# Side-chain changes in a minibinder against ribosomal protein uS19

The target is small ribosomal subunit protein uS19 from Synechococcus sp.: MGRSLKKGPFIADSLLRKLEKQNDNDDKSVIKTWSRASTILPMMIGHTIAVHNGKSHIPVFITEQMVGHKLGEFAPTRTFKGHIKDKKGGR

The starting design is a 92-residue minibinder: QKPKDLSDKELKKIVEEVIEEGIYDKDDDPKYILSDAVNALILKQGVGPITKKMLDRLLKIFAKRHSKDPKEREKIIKEGKKYIEERYVVVQ

Predicted complex (target, then binder):
């Protein structure tokens, strides 16, 4: 996010450290993060990452199809009531 | 689009939430907790980069919460500010 974009995909240091510790211990406990801009990496597959949406942490189970996307894409900042009410104005 | 100037009470709440919800080990460097607090602050603020003034306020609150030792607090603030300024856009 504020880091150089030329270093490949962004991942928050705190998130990466938690993932490394869990993988070393073969631990799949829920990881909470505030880093919505972190990129989903292959090492994350099978983890549950709870991503903060401004109100609460939304648990997201990481699958192979999610790799390359950003965590925030799976924890929208608006509350759903069955339908997306955002102004889909090309953003 | 309109950044919020968060109160000290709101900053304390952010720091407390990050420490409690983030699940950190004893040996985790405080900068990891701090960076999560900065991310939480940016999300709560809604828009724009963090200002130097807001960062300084967050650092003081974080250091006071993290340690009772004034020397450790000073180290956390100094090293934390450098760490955040190297990784985030911080404006006047």

The site on the target includes a helical stretch carrying D13, S14 and the positively charged R17, K18 and K21. It also takes in strand residues such as I31, K32 and H52, and loop residues such as V30, W34, R36 and G54. The binder meets this surface with helices 1 and 2, the loop between them, and part of helix 4.

All structures and shifts in binding here come from computation, not from experiment. Each mutant is built on the best design so far, called the reference, and compared with it.

1. Q: What does I23Q do in the binder loop after helix 1? A: Predicted binding is greatly improved. Isoleucine only grazes target K18 and V30, whereas glutamine hydrogen-bonds to the backbone of target V30 and K32 and rests against I31 and K32. Its amide probably satisfies backbone groups that a hydrocarbon cannot, outweighing a lost contact between binder Y24 and target K18. This mutant becomes the reference.

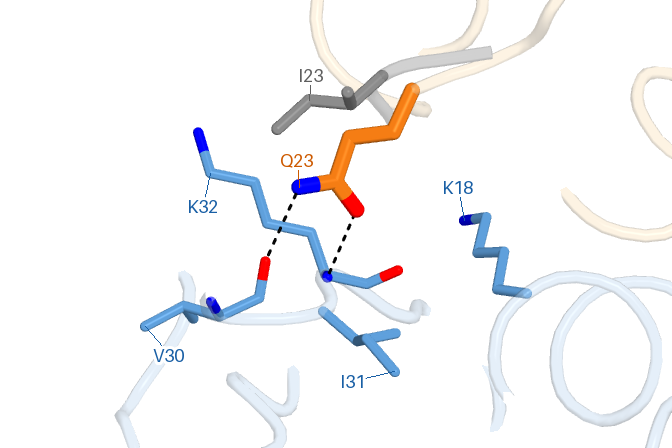
I23Q beside target K18, V30, I31 and K32, with the old side chain gray, the new one orange and target residues blue. In every panel, a dashed line is a polar contact in that particular model; the discussion ignores those that don't recur across predictions.

2. Q: How does D29P fare, further along the same loop? A: Computed binding goes up, and the mutation is kept. Aspartate has no lasting target contact, but proline lies against target R17, which also gains a backbone hydrogen bond with binder D27. Proline restricts the backbone, so it may hold the loop in a useful shape.

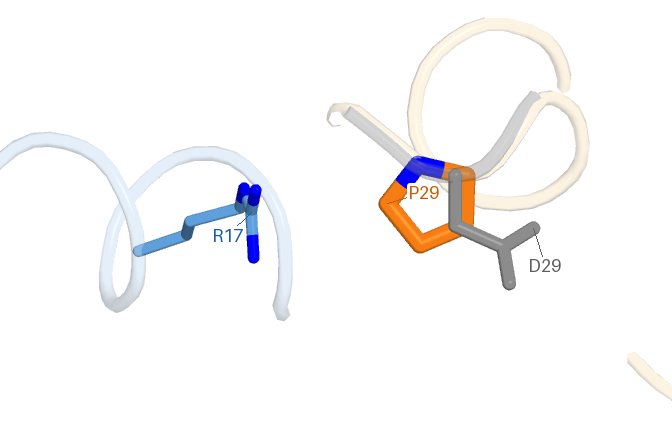
D29P shown with target R17.

3. Q: What comes of A40M in helix 2? A: Predicted binding is essentially unchanged, so alanine stays. Methionine keeps the contact with target W34 and also reaches H52. There seems to be room for a longer side chain, but little reward for filling it.

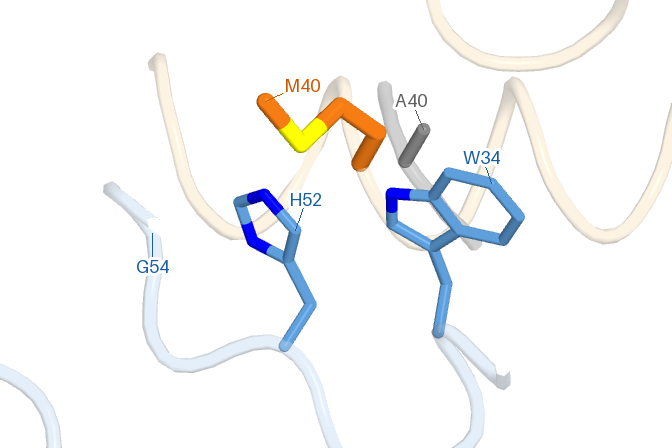
A40M with target W34, H52 and G54.

4. Q: And L43Y, about a turn further along helix 2? A: The modelled interaction gets much weaker, and leucine is retained. Leucine nestles against target R36, H52, N53 and G54, while tyrosine keeps only R36. Binder P29 also loses touch with target R17. The long, flat tyrosine probably cannot settle where the branched leucine does.

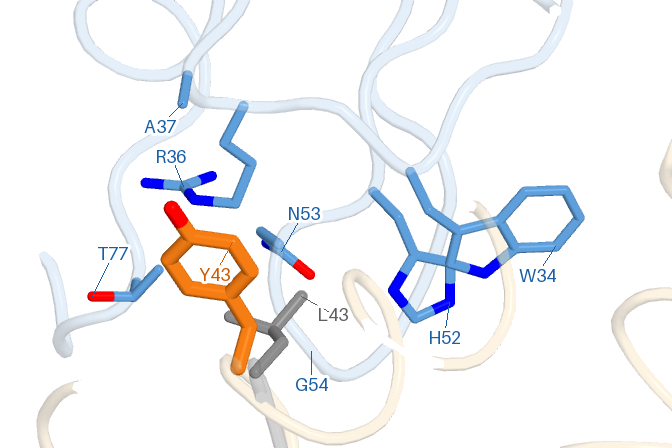
L43Y among target residues including R36, H52, N53 and G54.

5. Q: What happens when D28E lengthens an acidic loop side chain by one carbon? A: Predicted affinity is higher, making this the new reference. Aspartate forms salt bridges with target R17 and K21; glutamate bridges only to R17 but also lies against it. That closer fit may explain the gain, even though binder E21 loses a hydrogen bond to target H57 and binder P29 loses its packing with R17.

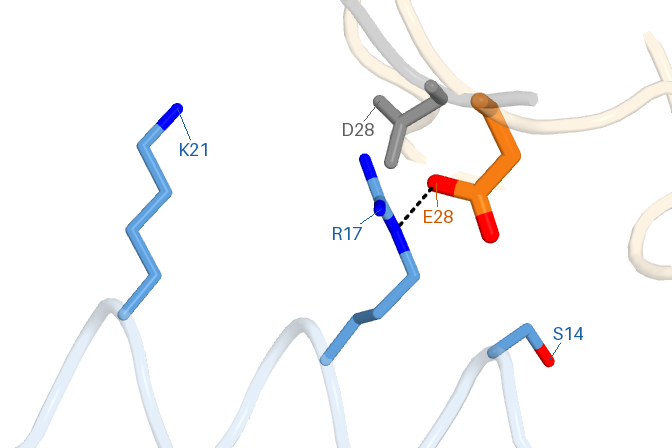
D28E near target S14, R17 and K21.

6. Q: What if E28K reverses the charge at that position? A: Computed binding drops sharply, so glutamate stays. The salt bridge and packing with target R17 vanish, lysine finds no stable partner, and the binder sits differently on the target. Both acids pair with this basic patch, which probably repels a positive side chain.

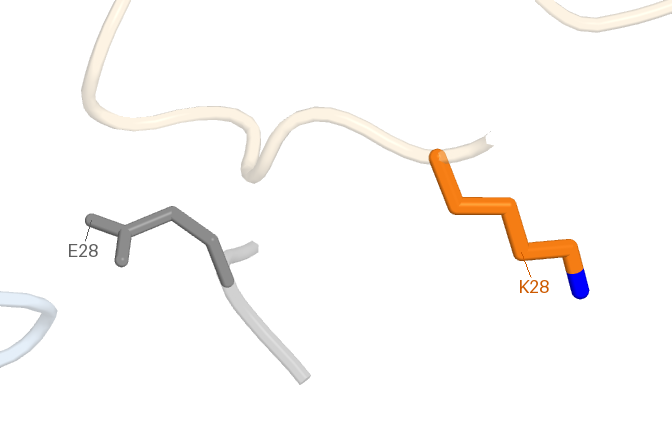
E28K, with the previous binder superimposed on the mutant's pose.

7. Q: Does D25S, also in the loop, alter binding? A: Predicted affinity is about the same, and the reference stands. A salt bridge to target R17 becomes a hydrogen bond. Meanwhile binder D27 gains a salt bridge to that arginine and binder P29 leans on it again, which may compensate.

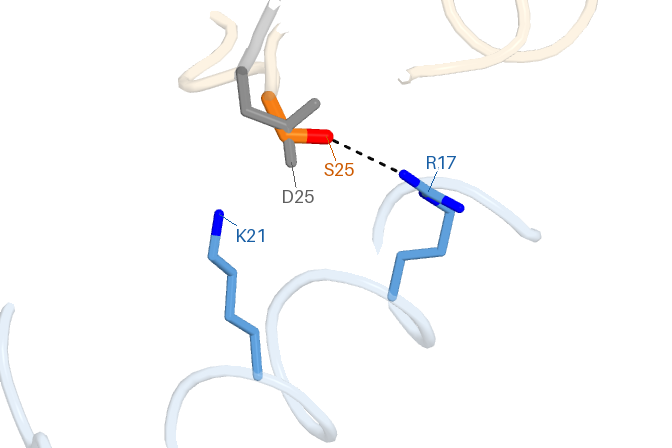
D25S alongside target R17 and K21.

8. Q: What is the effect of N39S in helix 2? A: The modelled interaction holds level, and the mutation is not carried forward. Serine touches target W34 as asparagine does, although binder D36 loses its contact with that tryptophan. The amide at position 39 appears dispensable.

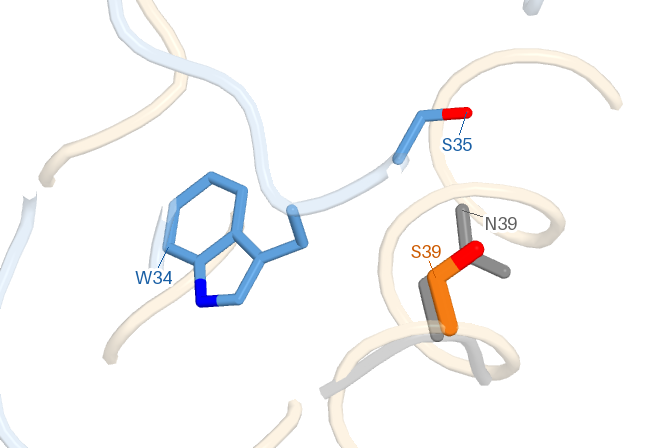
N39S next to target W34 and S35.

9. Q: How does the design respond to E21Q, which removes a charge from helix 1? A: Computed binding hardly moves, so E21 remains. Glutamine gives up the salt bridge to target K32 but still rests on W34. The bridge may add little overall, as is common when water competes for charged groups.

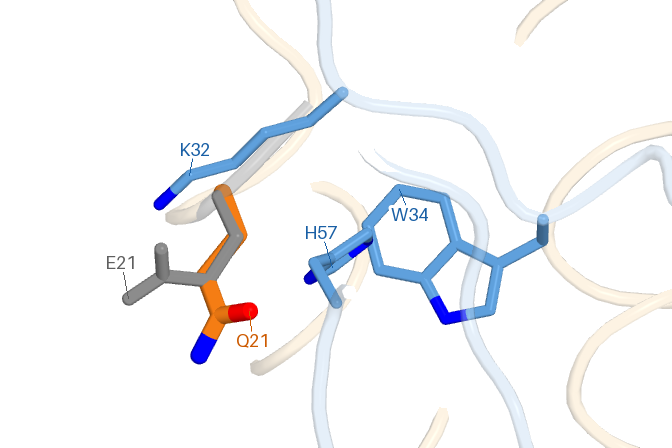
E21Q with target K32, W34 and H57.

10. Q: What follows from P29Y in the loop? A: This mutation is expected to reduce affinity, and proline stays. Both residues merely brush target R17, and binder D27 even gains a salt bridge to it, so the contacts do not explain the loss. Proline's advantage over both aspartate and tyrosine suggests a role in shaping the backbone.

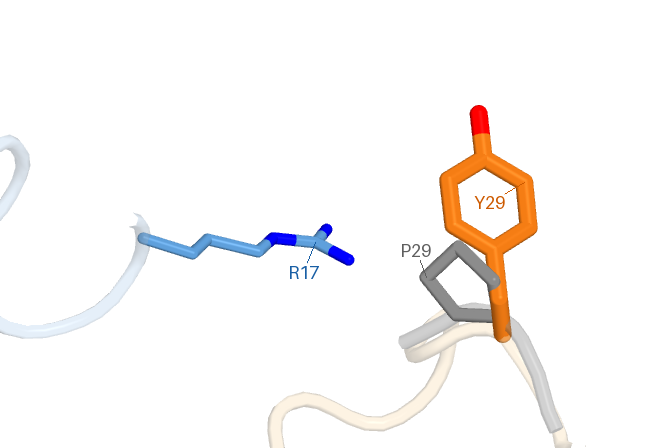
P29Y beside target R17.

11. Q: What about V18F in helix 1? A: Predicted affinity is far lower, and valine is kept. Valine sits against target W34, but the phenylalanine mutant cannot be placed reliably on the target, so its contacts are unknown. One plausible reading is that the ring is too bulky for the space beside the tryptophan.

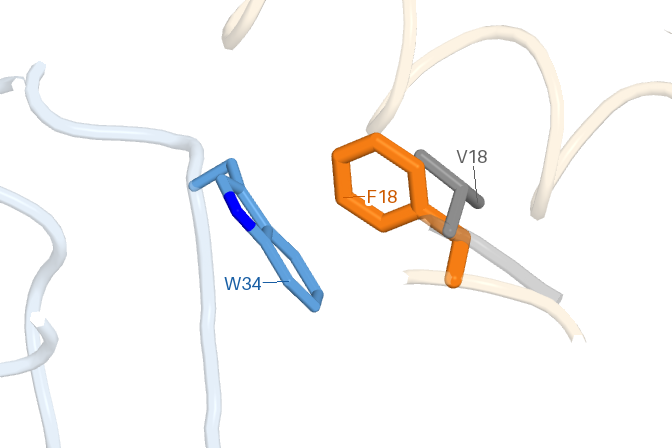
V18F shown with target W34.

12. Q: How does an aromatic ring do in the loop, with Q23F? A: Predicted binding is reduced, leaving glutamine in place. Phenylalanine still touches target K32 but loses I31 and the hydrogen bonds to the target backbone. New contacts from binder D25 to target K21 and binder D27 to target R17 do not make up the difference. With isoleucine also behind glutamine, hydrogen bonding seems to matter more here than hydrophobic bulk.

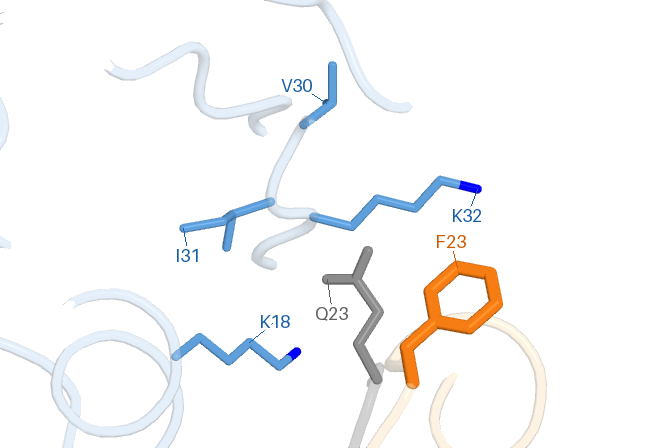
Q23F near target K18, V30, I31 and K32.

13. Q: What does E86T do in helix 4? A: The modelled interaction is about as strong as before, and the reference is retained. Neither glutamate nor threonine holds a persistent contact with the target, so there is probably little to gain or lose.

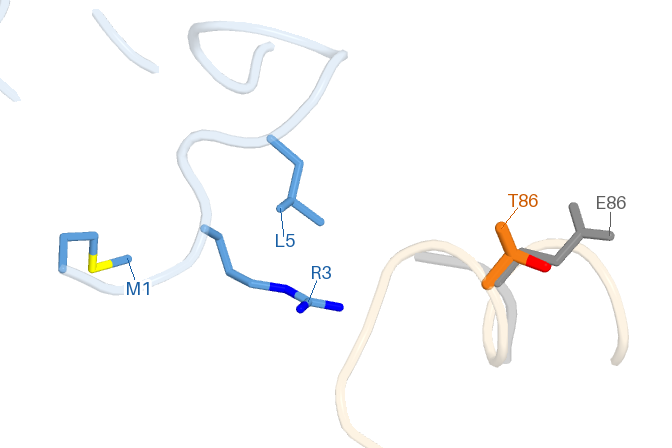
E86T with target M1, R3 and L5.

14. Q: What is the result of D36G in helix 2? A: Computed binding falls steeply, so aspartate stays. It hydrogen-bonds to target S14 and lies against W34, whereas glycine loses the bond and scarcely reaches the tryptophan. Glycine also tends to destabilize helices, which could add to the cost.

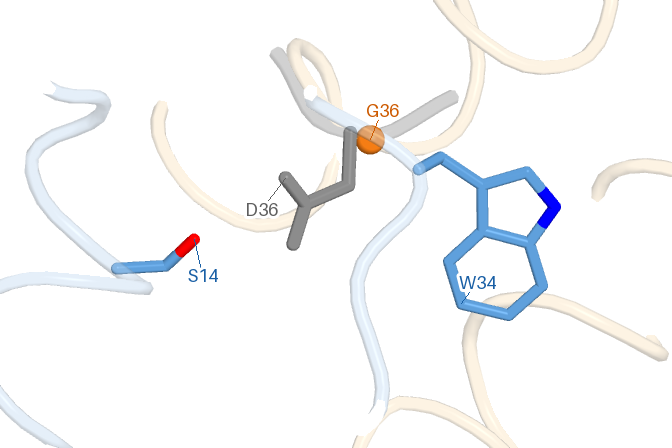
D36G beside target S14 and W34.

15. Q: Back in helix 4, how does E86A compare? A: Predicted binding is effectively unchanged, and so is the reference. Alanine, like glutamate, has no regular partner on the target. Binder P29 regains its contact with target R17, without evident benefit.

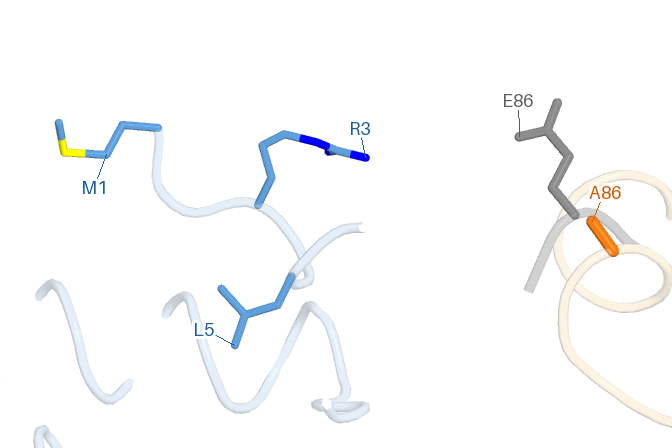
E86A shown with target M1, R3 and L5.

16. Q: What happens with G48S, in the loop after helix 2? A: Predicted affinity stays about level, and glycine remains. Neither residue engages the target consistently, and the loop apparently accommodates a small side chain.

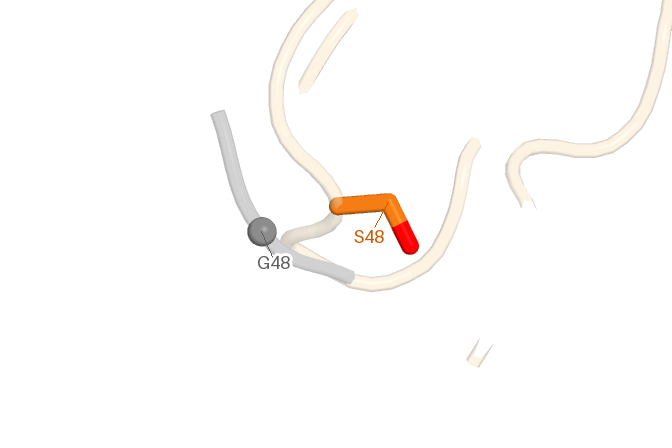
A close view of G48S in the binder.

17. Q: And E86I, which puts a branched hydrophobic residue in helix 4? A: Computed binding is much the same, so the mutation is left out. Isoleucine makes no lasting target contact either, though binder P29 again meets target R17. Similar results for acidic, polar and hydrophobic residues suggest that position 86 contributes little to the interface.

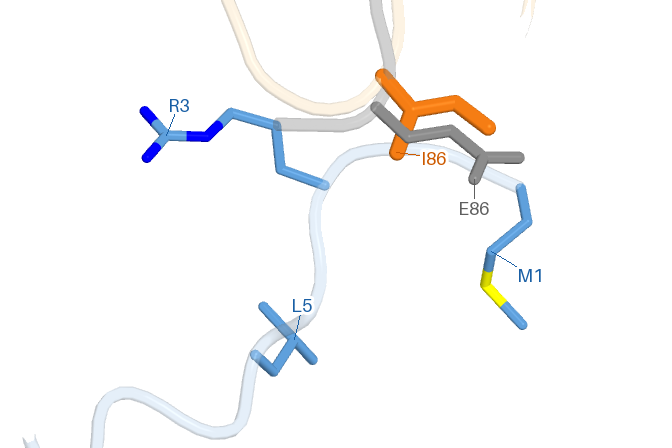
E86I alongside target M1, R3 and L5.

18. Q: What does D25Q bring to the loop after helix 1? A: It is expected to leave affinity about where it is, and aspartate is kept. Glutamine trades the salt bridge with target R17 for packing against K21. As with D25S, binder D27 and P29 pick up contacts with R17, so neighbors may be covering for the missing charge.

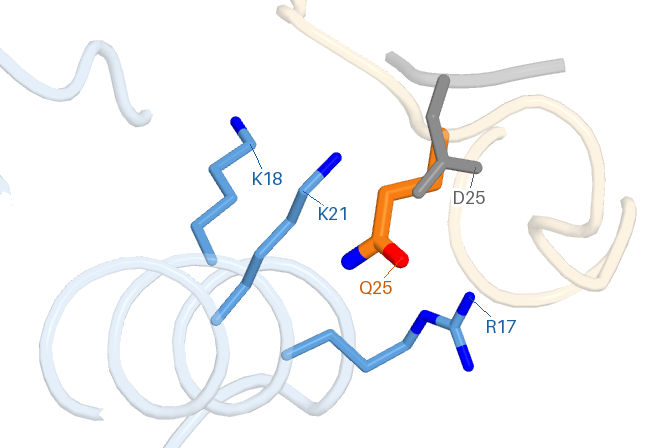
D25Q with target R17, K18 and K21.

The best design overall is I23Q/D28E/D29P, with a confidently modelled interface and predicted binding far stronger than that of the start: QKPKDLSDKELKKIVEEVIEEGQYDKDEPPKYILSDAVNALILKQGVGPITKKMLDRLLKIFAKRHSKDPKEREKIIKEGKKYIEERYVVVQ

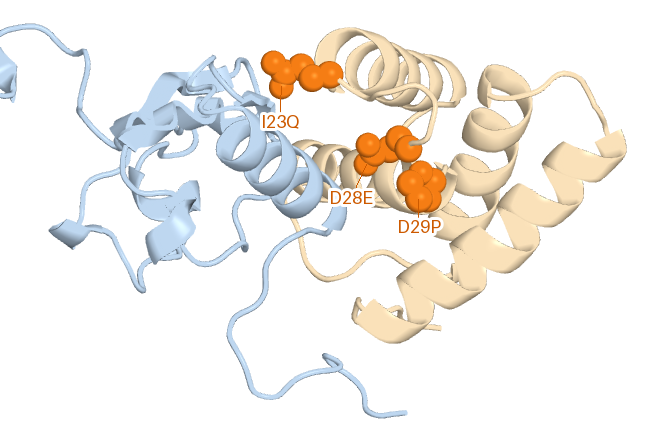
The final complex, with the target pale blue, the binder pale orange and the I23Q/D28E/D29P side chains as orange spheres.

The predictions favor a binder that fits closely around target W34, using V18, E21, D36, N39 and A40. They prefer a compact valine at 18 and an aspartate at 36 that also hydrogen-bonds to target S14, along with leucine at 43 against target R36, H52 and G54. In the binder loop, they favor glutamine at 23 to bond with the target backbone, an acid at 28 (glutamate over aspartate) to pair with target R17, and proline at 29. Binder Y32, Y83 and R87 contact target D13, but no mutant tests their importance.

Binder positions 21, 25, 39, 40, 48 and 86 tolerate the substitutions tried, with no clear predicted gain. The changes to avoid, by these predictions, are aromatic rings at 18, 23, 29 and 43, a positive charge at 28, and glycine at 36.